Fitting a minibinder to a Microviridae nonstructural protein

Oily side chains favor burial, while charged ones need water or a partner. This site on a Microviridae nonstructural protein has both, so a binder must cover the first kind without stranding the second.

The target sequence is: MKNVYVIRDEVSGECGDFFCLPSDAVLSRSLASTVAMVDDVEILARMRDSVVYQIAVTGESDSGLPYIEMLPAPRLAFRVSNSFSLSKEAKSDA

The starting 94-residue minibinder is: SDEEAIKEYEKLFRSYVKRLERNGKNDKRARAEIYRLLRVLFERLLRLRRKSKGGSERIERLLKKMMKYVKDNFSDDQYISFLLNYNPSMNELR

Backbone model:
């Protein structure tokens, strides 16, 4: 079972593609790694202003067929800026 | 073979680029269609990289060319989506 996420730029209200990951923790780790790969200050600024929302859960039924179940309302999972702070603190502490 | 697949994917990428350039960058329908095709192709390349144990420089070069093209020709949100999918930790969660 996986969560369906979207990243929304809170300044513009624009959203990226939907994507599936098992948990907030896995996504947070992937975002920290992704932030470390980016050297474009405009892209980083947009990411820093963004929020991660979960909109659905997906998986496979007992018969092996895929399904998706929308949440009643989007869940605010965490701010992308948290991944910047964790990345900086991890590098400083290591 | 993996080599034939890589050659086919390179040809498809060039074809998608040419289609977008010929049909006009202002055509919203054409842009959306080409973006979807690029995303599908990118996912196929990531699967091929996983099967090849990440050893092919040719696959890696094509992945980077595709990300650069998306960065230059599509929205920041679409580029961030490609970066997130490119991340090795995301690729390992299969």
């Amino acid at each position: 079972m996986k969560n369906v996420y979207v990243i929304r730029d809170e300044v513009s209200g624009e959203c990226g593609d939907f994507f599936c990951l098992p948990s907030d923790a896995v996504l947070s780790r992937s975002l920290a790694s992704t932030v470390a790969m980016v050297d474009d200050v405009e892209i980083l600024a947009r990411m820093r202003d963004s929020v991660v929302y979960q909109i659905a859960v997906t998986g496979e039924s007992d018969s092996g067929l895929p399904y998706i179940e929308m949440l009643p309302a989007p869940r605010l999972a965490f701010r992308v800026s948290n991944s910047f702070s964790l990345s900086k603190e991890a590098k400083s502490d290591a | 073979s993996d080599e034939e697949a890589i050659k086919e994917y390179e040809k498809l990428f060039r074809s998608y680029v040419k289609r977008l350039e010929r049909n006009g960058k202002n055509d919203k329908r054409a842009r959306a269609e080409i973006y979807r095709l690029l995303r599908v192709l990118f996912e196929r390349l990531l699967r091929l990289r996983r099967k090849s144990k990440g050893g092919s420089e040719r696959i890696e070069r094509l992945l980077k060319k595709m990300m650069k093209y998306v960065k230059d020709n599509f929205s920041d949100d679409q580029y961030i989506s490609f970066l997130l999918n490119y991340n090795p930790s995301m690729n390992e969660l299969r």

All structures and binding outcomes here come from computation, and none has been measured. Each design is compared with the parent sequence, the best so far. Changes always name binder residues.

Is N87P predicted to outperform the starting sequence? Asn87, in the binder's fourth helix, hydrogen-bonds to target Ser33, Thr34 and the Ser30 backbone. No, it underperforms, and the model cannot place it reliably. Proline cannot donate those bonds and may strain the helix.

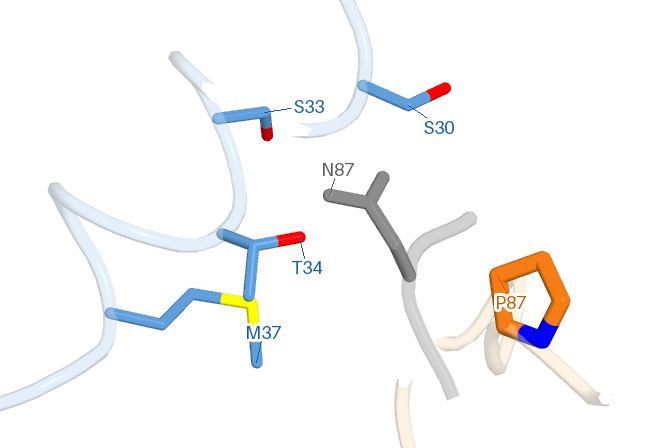
N87P laid onto the earlier pose near target Ser30, Ser33, Thr34 and Met37, with the old side chain gray, the new orange and target residues blue. These views use one predicted model apiece and draw its polar contacts as dashes; the text follows the consensus of the predictions, so the two can differ.

What is the net effect of D76P+N85L? In the same helix, Asp76 touches target Ile43 and forms a salt bridge with Arg46, while Asn85 has no lasting partner. The prediction is a net gain, and both changes are kept. Pro76 rests against Arg46, Leu85 reaches target Phe19, and binder Leu83 now meets target Thr34. Extra nonpolar burial may outweigh the lost salt bridge, though neither change is tested alone.

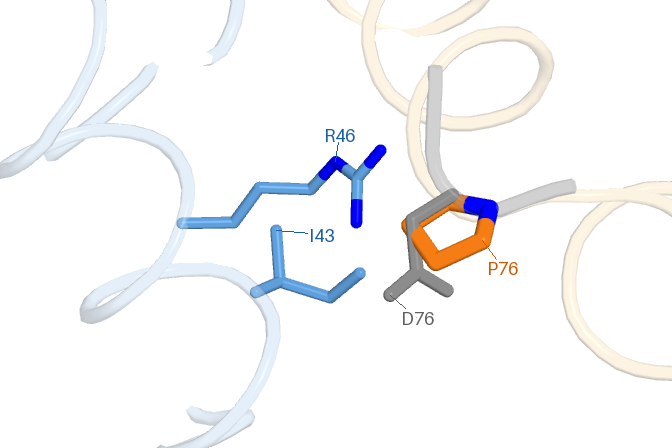
D76P beside target Ile43 and Arg46.

Would a colleague be right to expect poorer binding from L83S+M90Y? Leu83 touches target Thr34, and Met90 lies against target Leu21 and Ser30. No, predicted binding is comparable, so the parent sequence stays. Ser83 only grazes Thr34 and Val38, while Tyr90 keeps methionine's partners and adds Phe19 and a backbone hydrogen bond with Ser30. A loss and a gain may cancel.

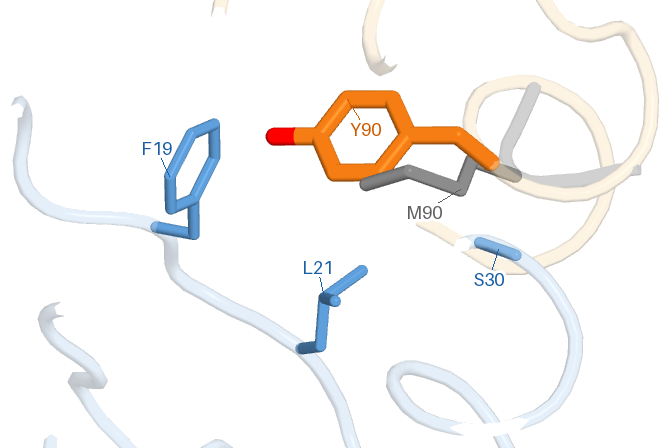
M90Y with target Phe19, Leu21 and Ser30.

Is S81P+L83F worse than the parent sequence? Ser81 hydrogen-bonds to target Asp17, and Leu83 contacts target Thr34. Yes, it is predicted to be worse, and the binder sits differently. Pro81 merely brushes Ser30, Ser33 and Thr34, and Phe83 finds no lasting partner. A mid-helix proline, the lost hydrogen bond or the bulky ring could each be responsible.

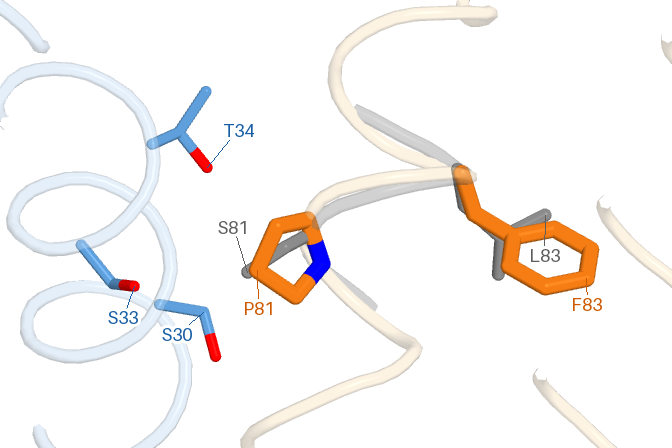
S81P+L83F near target Ser30, Ser33 and Thr34, with the old binder laid onto the new pose.

Does D77N outperform the parent sequence? Asp77 pairs with target Arg46 but sits near the like-charged Glu14. No, they perform alike in the model, and the change is dropped. Asn77 hydrogen-bonds to the Glu14 backbone and touches Cys15, while binder Leu83 loses Thr34. Removing the charge probably gives up attraction and repulsion together.

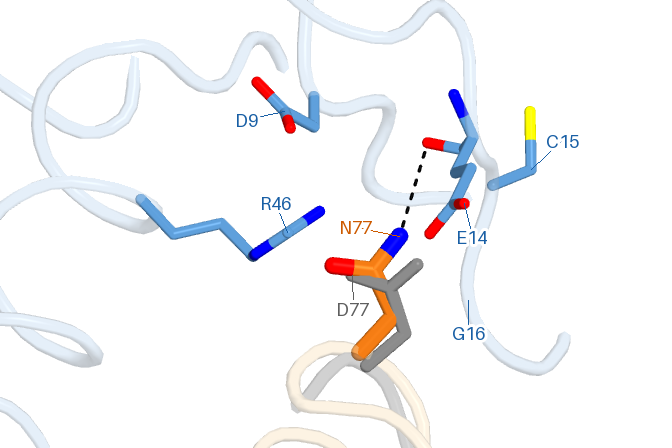
D77N among target Asp9, Glu14, Cys15, Gly16 and Arg46.

What does K71L do overall? Lys71, in the binder's third helix, forms a salt bridge with target Asp40. It brings a predicted net loss. Leu71 reaches target Ile43, and binder Asp77 now lies near the like-charged target Asp9. A nonpolar contact seems a poor substitute for a positive charge beside this acidic loop.

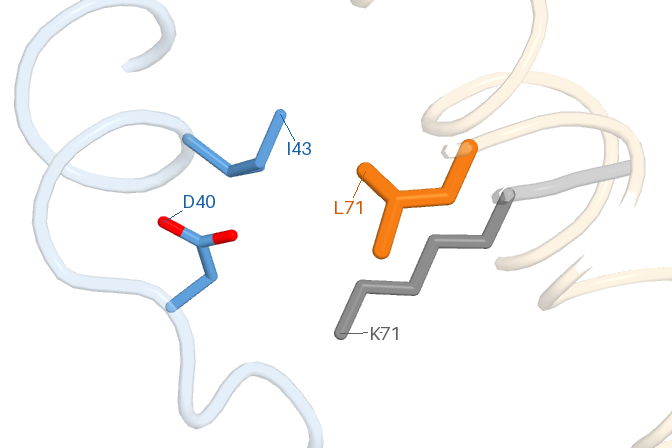
K71L with target Asp40 and Ile43.

Should we expect L83V+L84I to bind more poorly? Leu83 touches target Thr34, and Leu84 nestles among target Phe19, Ser30 and Leu31. No, it is predicted to bind more strongly and becomes the parent sequence. Val83 contacts Thr34 and Met37. Ile84 meets Phe19, Leu31 and Thr34, with a backbone hydrogen bond to Ser30, and binder Lys71 switches from Asp40 to Asp39. Side chains that branch near the backbone may fit this target helix better, though the credit cannot be divided.

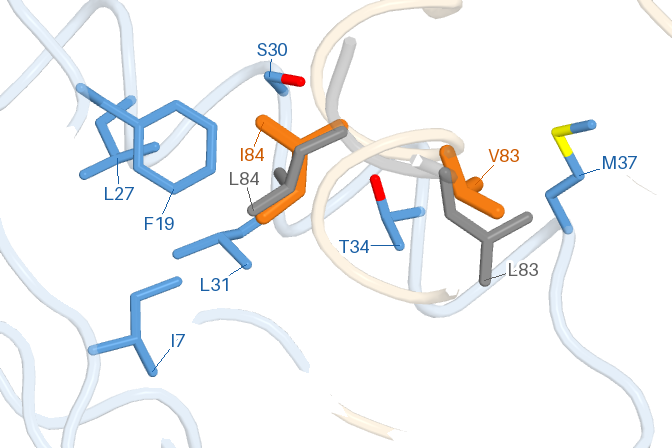
L83V+L84I with target Ile7, Phe19, Leu27, Ser30, Leu31, Thr34 and Met37.

Is N87P+N91E worse at binding? Asn87 now touches target Ser33 and hydrogen-bonds to Thr34, while Asn91 has no regular partner. Yes, the prediction is far worse. Pro87 sits against Ser30 and Ser33 without that hydrogen bond, and Glu91 stays unengaged. Binder Ser81 also trades its bond to the target Asp17 side chain for one to the backbone. Lost polar pairing may contribute, but the contacts do not explain so large a drop.

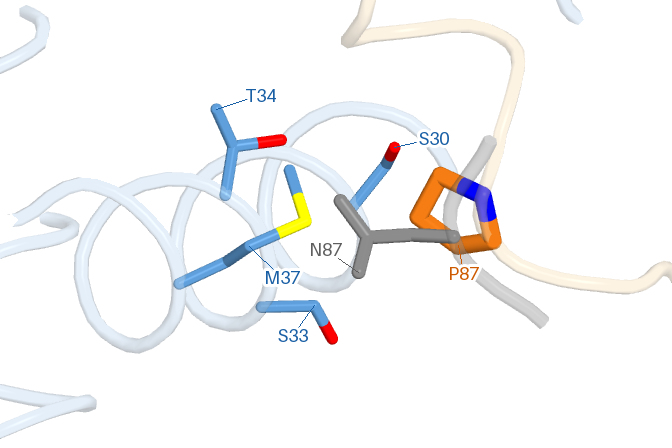
N87P beside target Ser30, Ser33, Thr34 and Met37.

Can Y35H outperform the parent sequence? Tyr35, in the binder's second helix, both leans on target Asp17 and hydrogen-bonds to it. No, it is predicted to underperform. His35 keeps a hydrogen bond but loses the packing, suggesting that tyrosine's larger ring matters too.

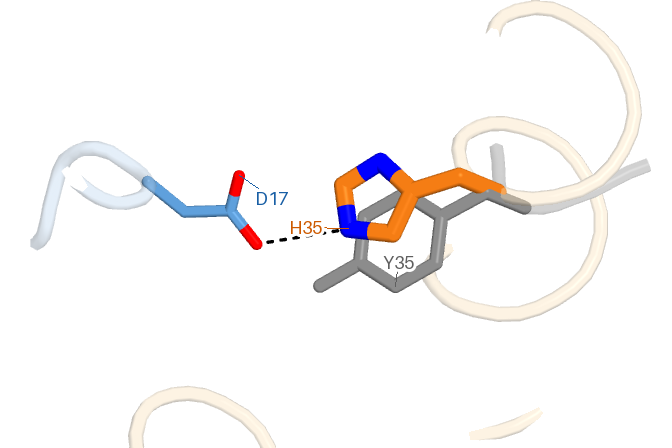
Y35H next to target Asp17.

What is the net effect of D77M+N87P? Asp77 touches target Gly16 and sits between Arg46 and Glu14, while Asn87 engages target Ser33 and Thr34. The model shows no net effect, and neither change is kept. Met77 spreads across Ile7, Arg8, Asp9, Glu14 and Cys15, and Pro87 touches Ser33 and Met37. Binder Ser75 gains a hydrogen bond to target Glu14, while Tyr35 loses its bond to Asp17. The new contacts may offset proline's cost, so losing Asn87 is not always decisive.

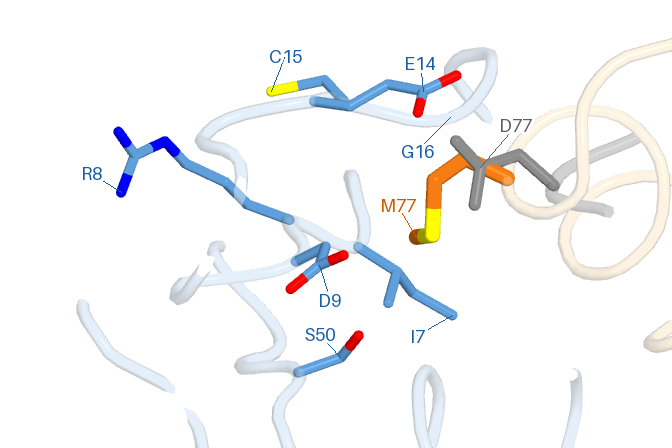
D77M with target Ile7, Arg8, Asp9, Glu14, Cys15, Gly16 and Ser50.

Is a colleague right to suspect that Y35H+R94Q binds more poorly? Tyr35 covers and hydrogen-bonds to target Asp17, and Arg94, at the binder's tip, just skims target Lys2. Yes, the prediction agrees. His35 again keeps only the hydrogen bond, and Gln94 has no lasting contact. Since Y35H also loses alone, it is the likelier cause.

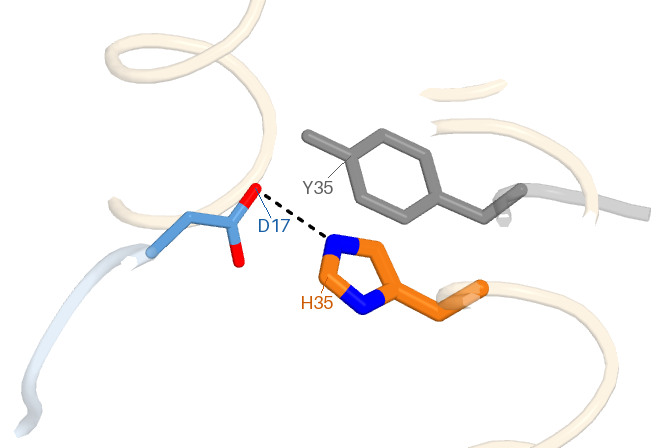
Y35H beside target Asp17.

Is D77M+S89A worse than the parent sequence? Asp77 pairs with target Arg46 near Glu14 and Gly16, and Ser89 touches target Arg29. No, they are comparable in the model, so the parent sequence stands. Met77 lies along Ile7, Asp9, Glu14 and Cys15, while Ala89 scarcely reaches Ser30. Methionine's broader contact may simply repay what is lost at the two arginines.

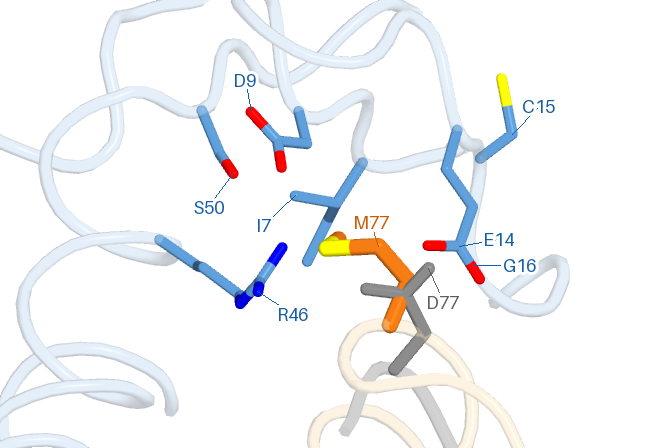
D77M among target Ile7, Asp9, Glu14, Cys15, Gly16, Arg46 and Ser50.

Does Y35K+K71N outperform the parent sequence? Tyr35 holds target Asp17, and Lys71 pairs with target Asp39. No, it is predicted to underperform by a wide margin, with no trustworthy placement. Both positions have already suffered from other substitutions, so removing the ring and the salt bridge together plausibly compounds the damage.

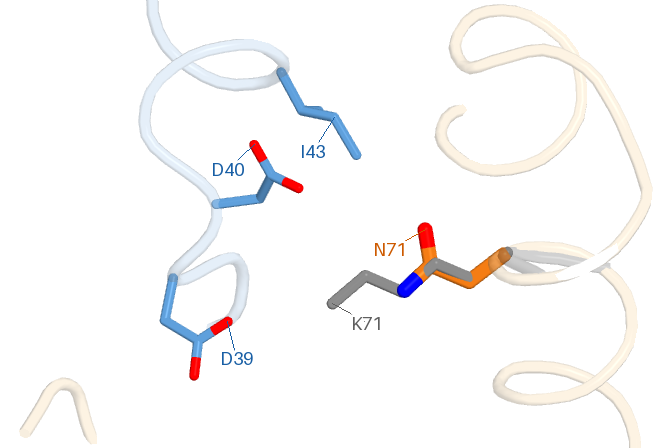
K71N laid onto the earlier pose near target Asp39, Asp40 and Ile43.

How does D77L+V83D affect binding overall? Asp77 pairs with target Arg46 beside Glu14 and Gly16, and Val83 lies against target Thr34 and Met37. The result is a large predicted loss, and the binder's position is uncertain. Position 77 has tolerated uncharged residues, so suspicion falls on Asp83, which would press a charge against a largely nonpolar surface. That change is not tested alone, however.

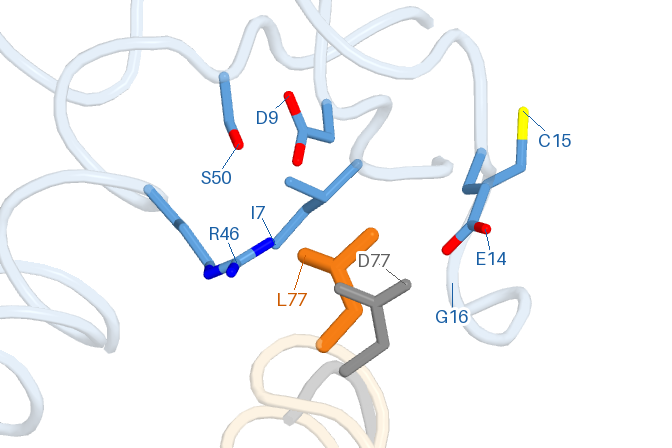
D77L with target Ile7, Asp9, Glu14, Cys15, Gly16, Arg46 and Ser50.

Would you side with a colleague who expects P88V to bind more poorly? Pro88 sits in the fourth helix without a lasting target contact. No, it is predicted to bind far more strongly, and the change is kept. Val88 reaches target Leu21 and Val26. Binder Ser81, Asn87 and Asn91 gain contact with target Phe19, Ser30 and Arg29, respectively, while binder Ser89 and Met90 let go of Arg29 and Leu21. Valine probably both covers a hydrophobic patch and restores a helical backbone hydrogen bond that proline cannot make.

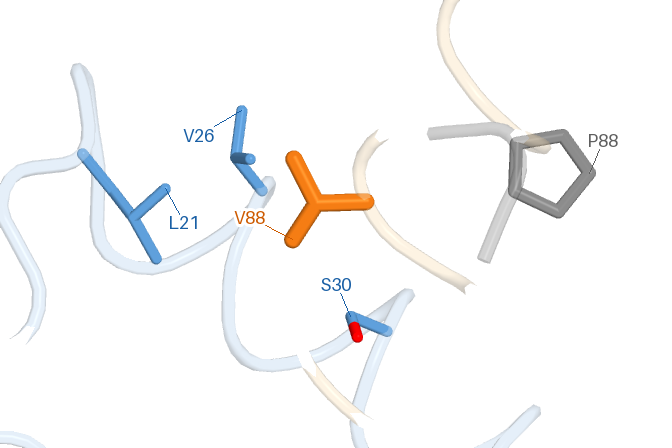
P88V near target Leu21, Val26 and Ser30, with the old binder laid onto the new pose.

Is S81N+I84L worse at binding? Ser81 hydrogen-bonds to target Asp17 and touches Phe19, while Ile84 meets target Phe19, Leu31 and, through a backbone hydrogen bond, Ser30. Yes, it is predicted to be worse. Asn81 bonds to both the side chain and backbone of Asp17. Leu84 touches Phe19, Leu27, Ser30 and Leu31 but lacks the backbone bond, and binder Val88 loses target Val26. Either change might shift the helix enough to cancel its local gains.

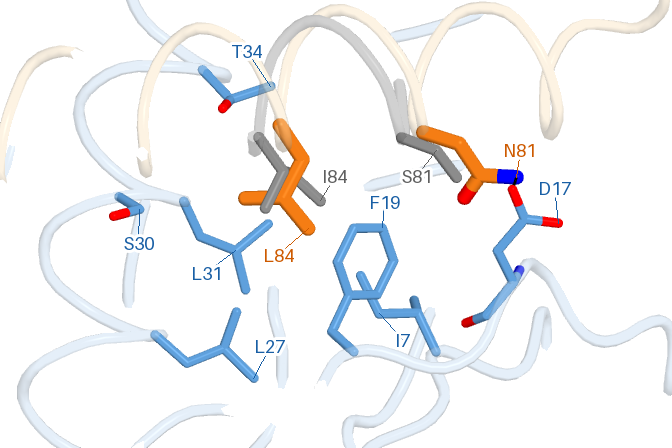
S81N+I84L with target Ile7, Asp17, Phe19, Leu27, Ser30, Leu31 and Thr34.

The best design overall carries D76P+L83V+L84I+N85L+P88V. It is predicted to bind far better than the start, with a confidently modelled interface.

Its sequence is: SDEEAIKEYEKLFRSYVKRLERNGKNDKRARAEIYRLLRVLFERLLRLRRKSKGGSERIERLLKKMMKYVKDNFSPDQYISFVILYNVSMNELR

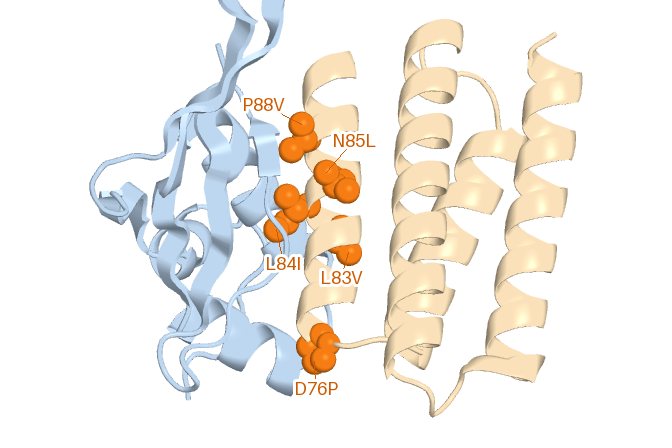
The final complex, with the target pale blue, the binder pale orange and side chains that differ from the start as orange spheres.

The predictions favor a nonpolar face along the binder's fourth helix. Val83 covers target Thr34 and Met37, Ile84 meets Phe19 and Leu31, Leu85 adds to Phe19, and Val88 reaches Leu21 and Val26. Binder Tyr79, Ile80 and Tyr86, never varied, extend that face over target Ile43, Met47 and Met37.

Around it, the predictions favor matched polar partners: binder Tyr35, Arg39 and a small Ser81 at target Asp17, a positive Lys71 beside target Asp39 and Asp40, and Asn87 at target Thr34. Position 77 accepts asparagine or methionine without a clear gain. The models argue against proline at 88, usually at 87 and possibly at 81, against replacing the ring at 35 or the charge at 71, and, less certainly, against an acid or a bulky ring at 83.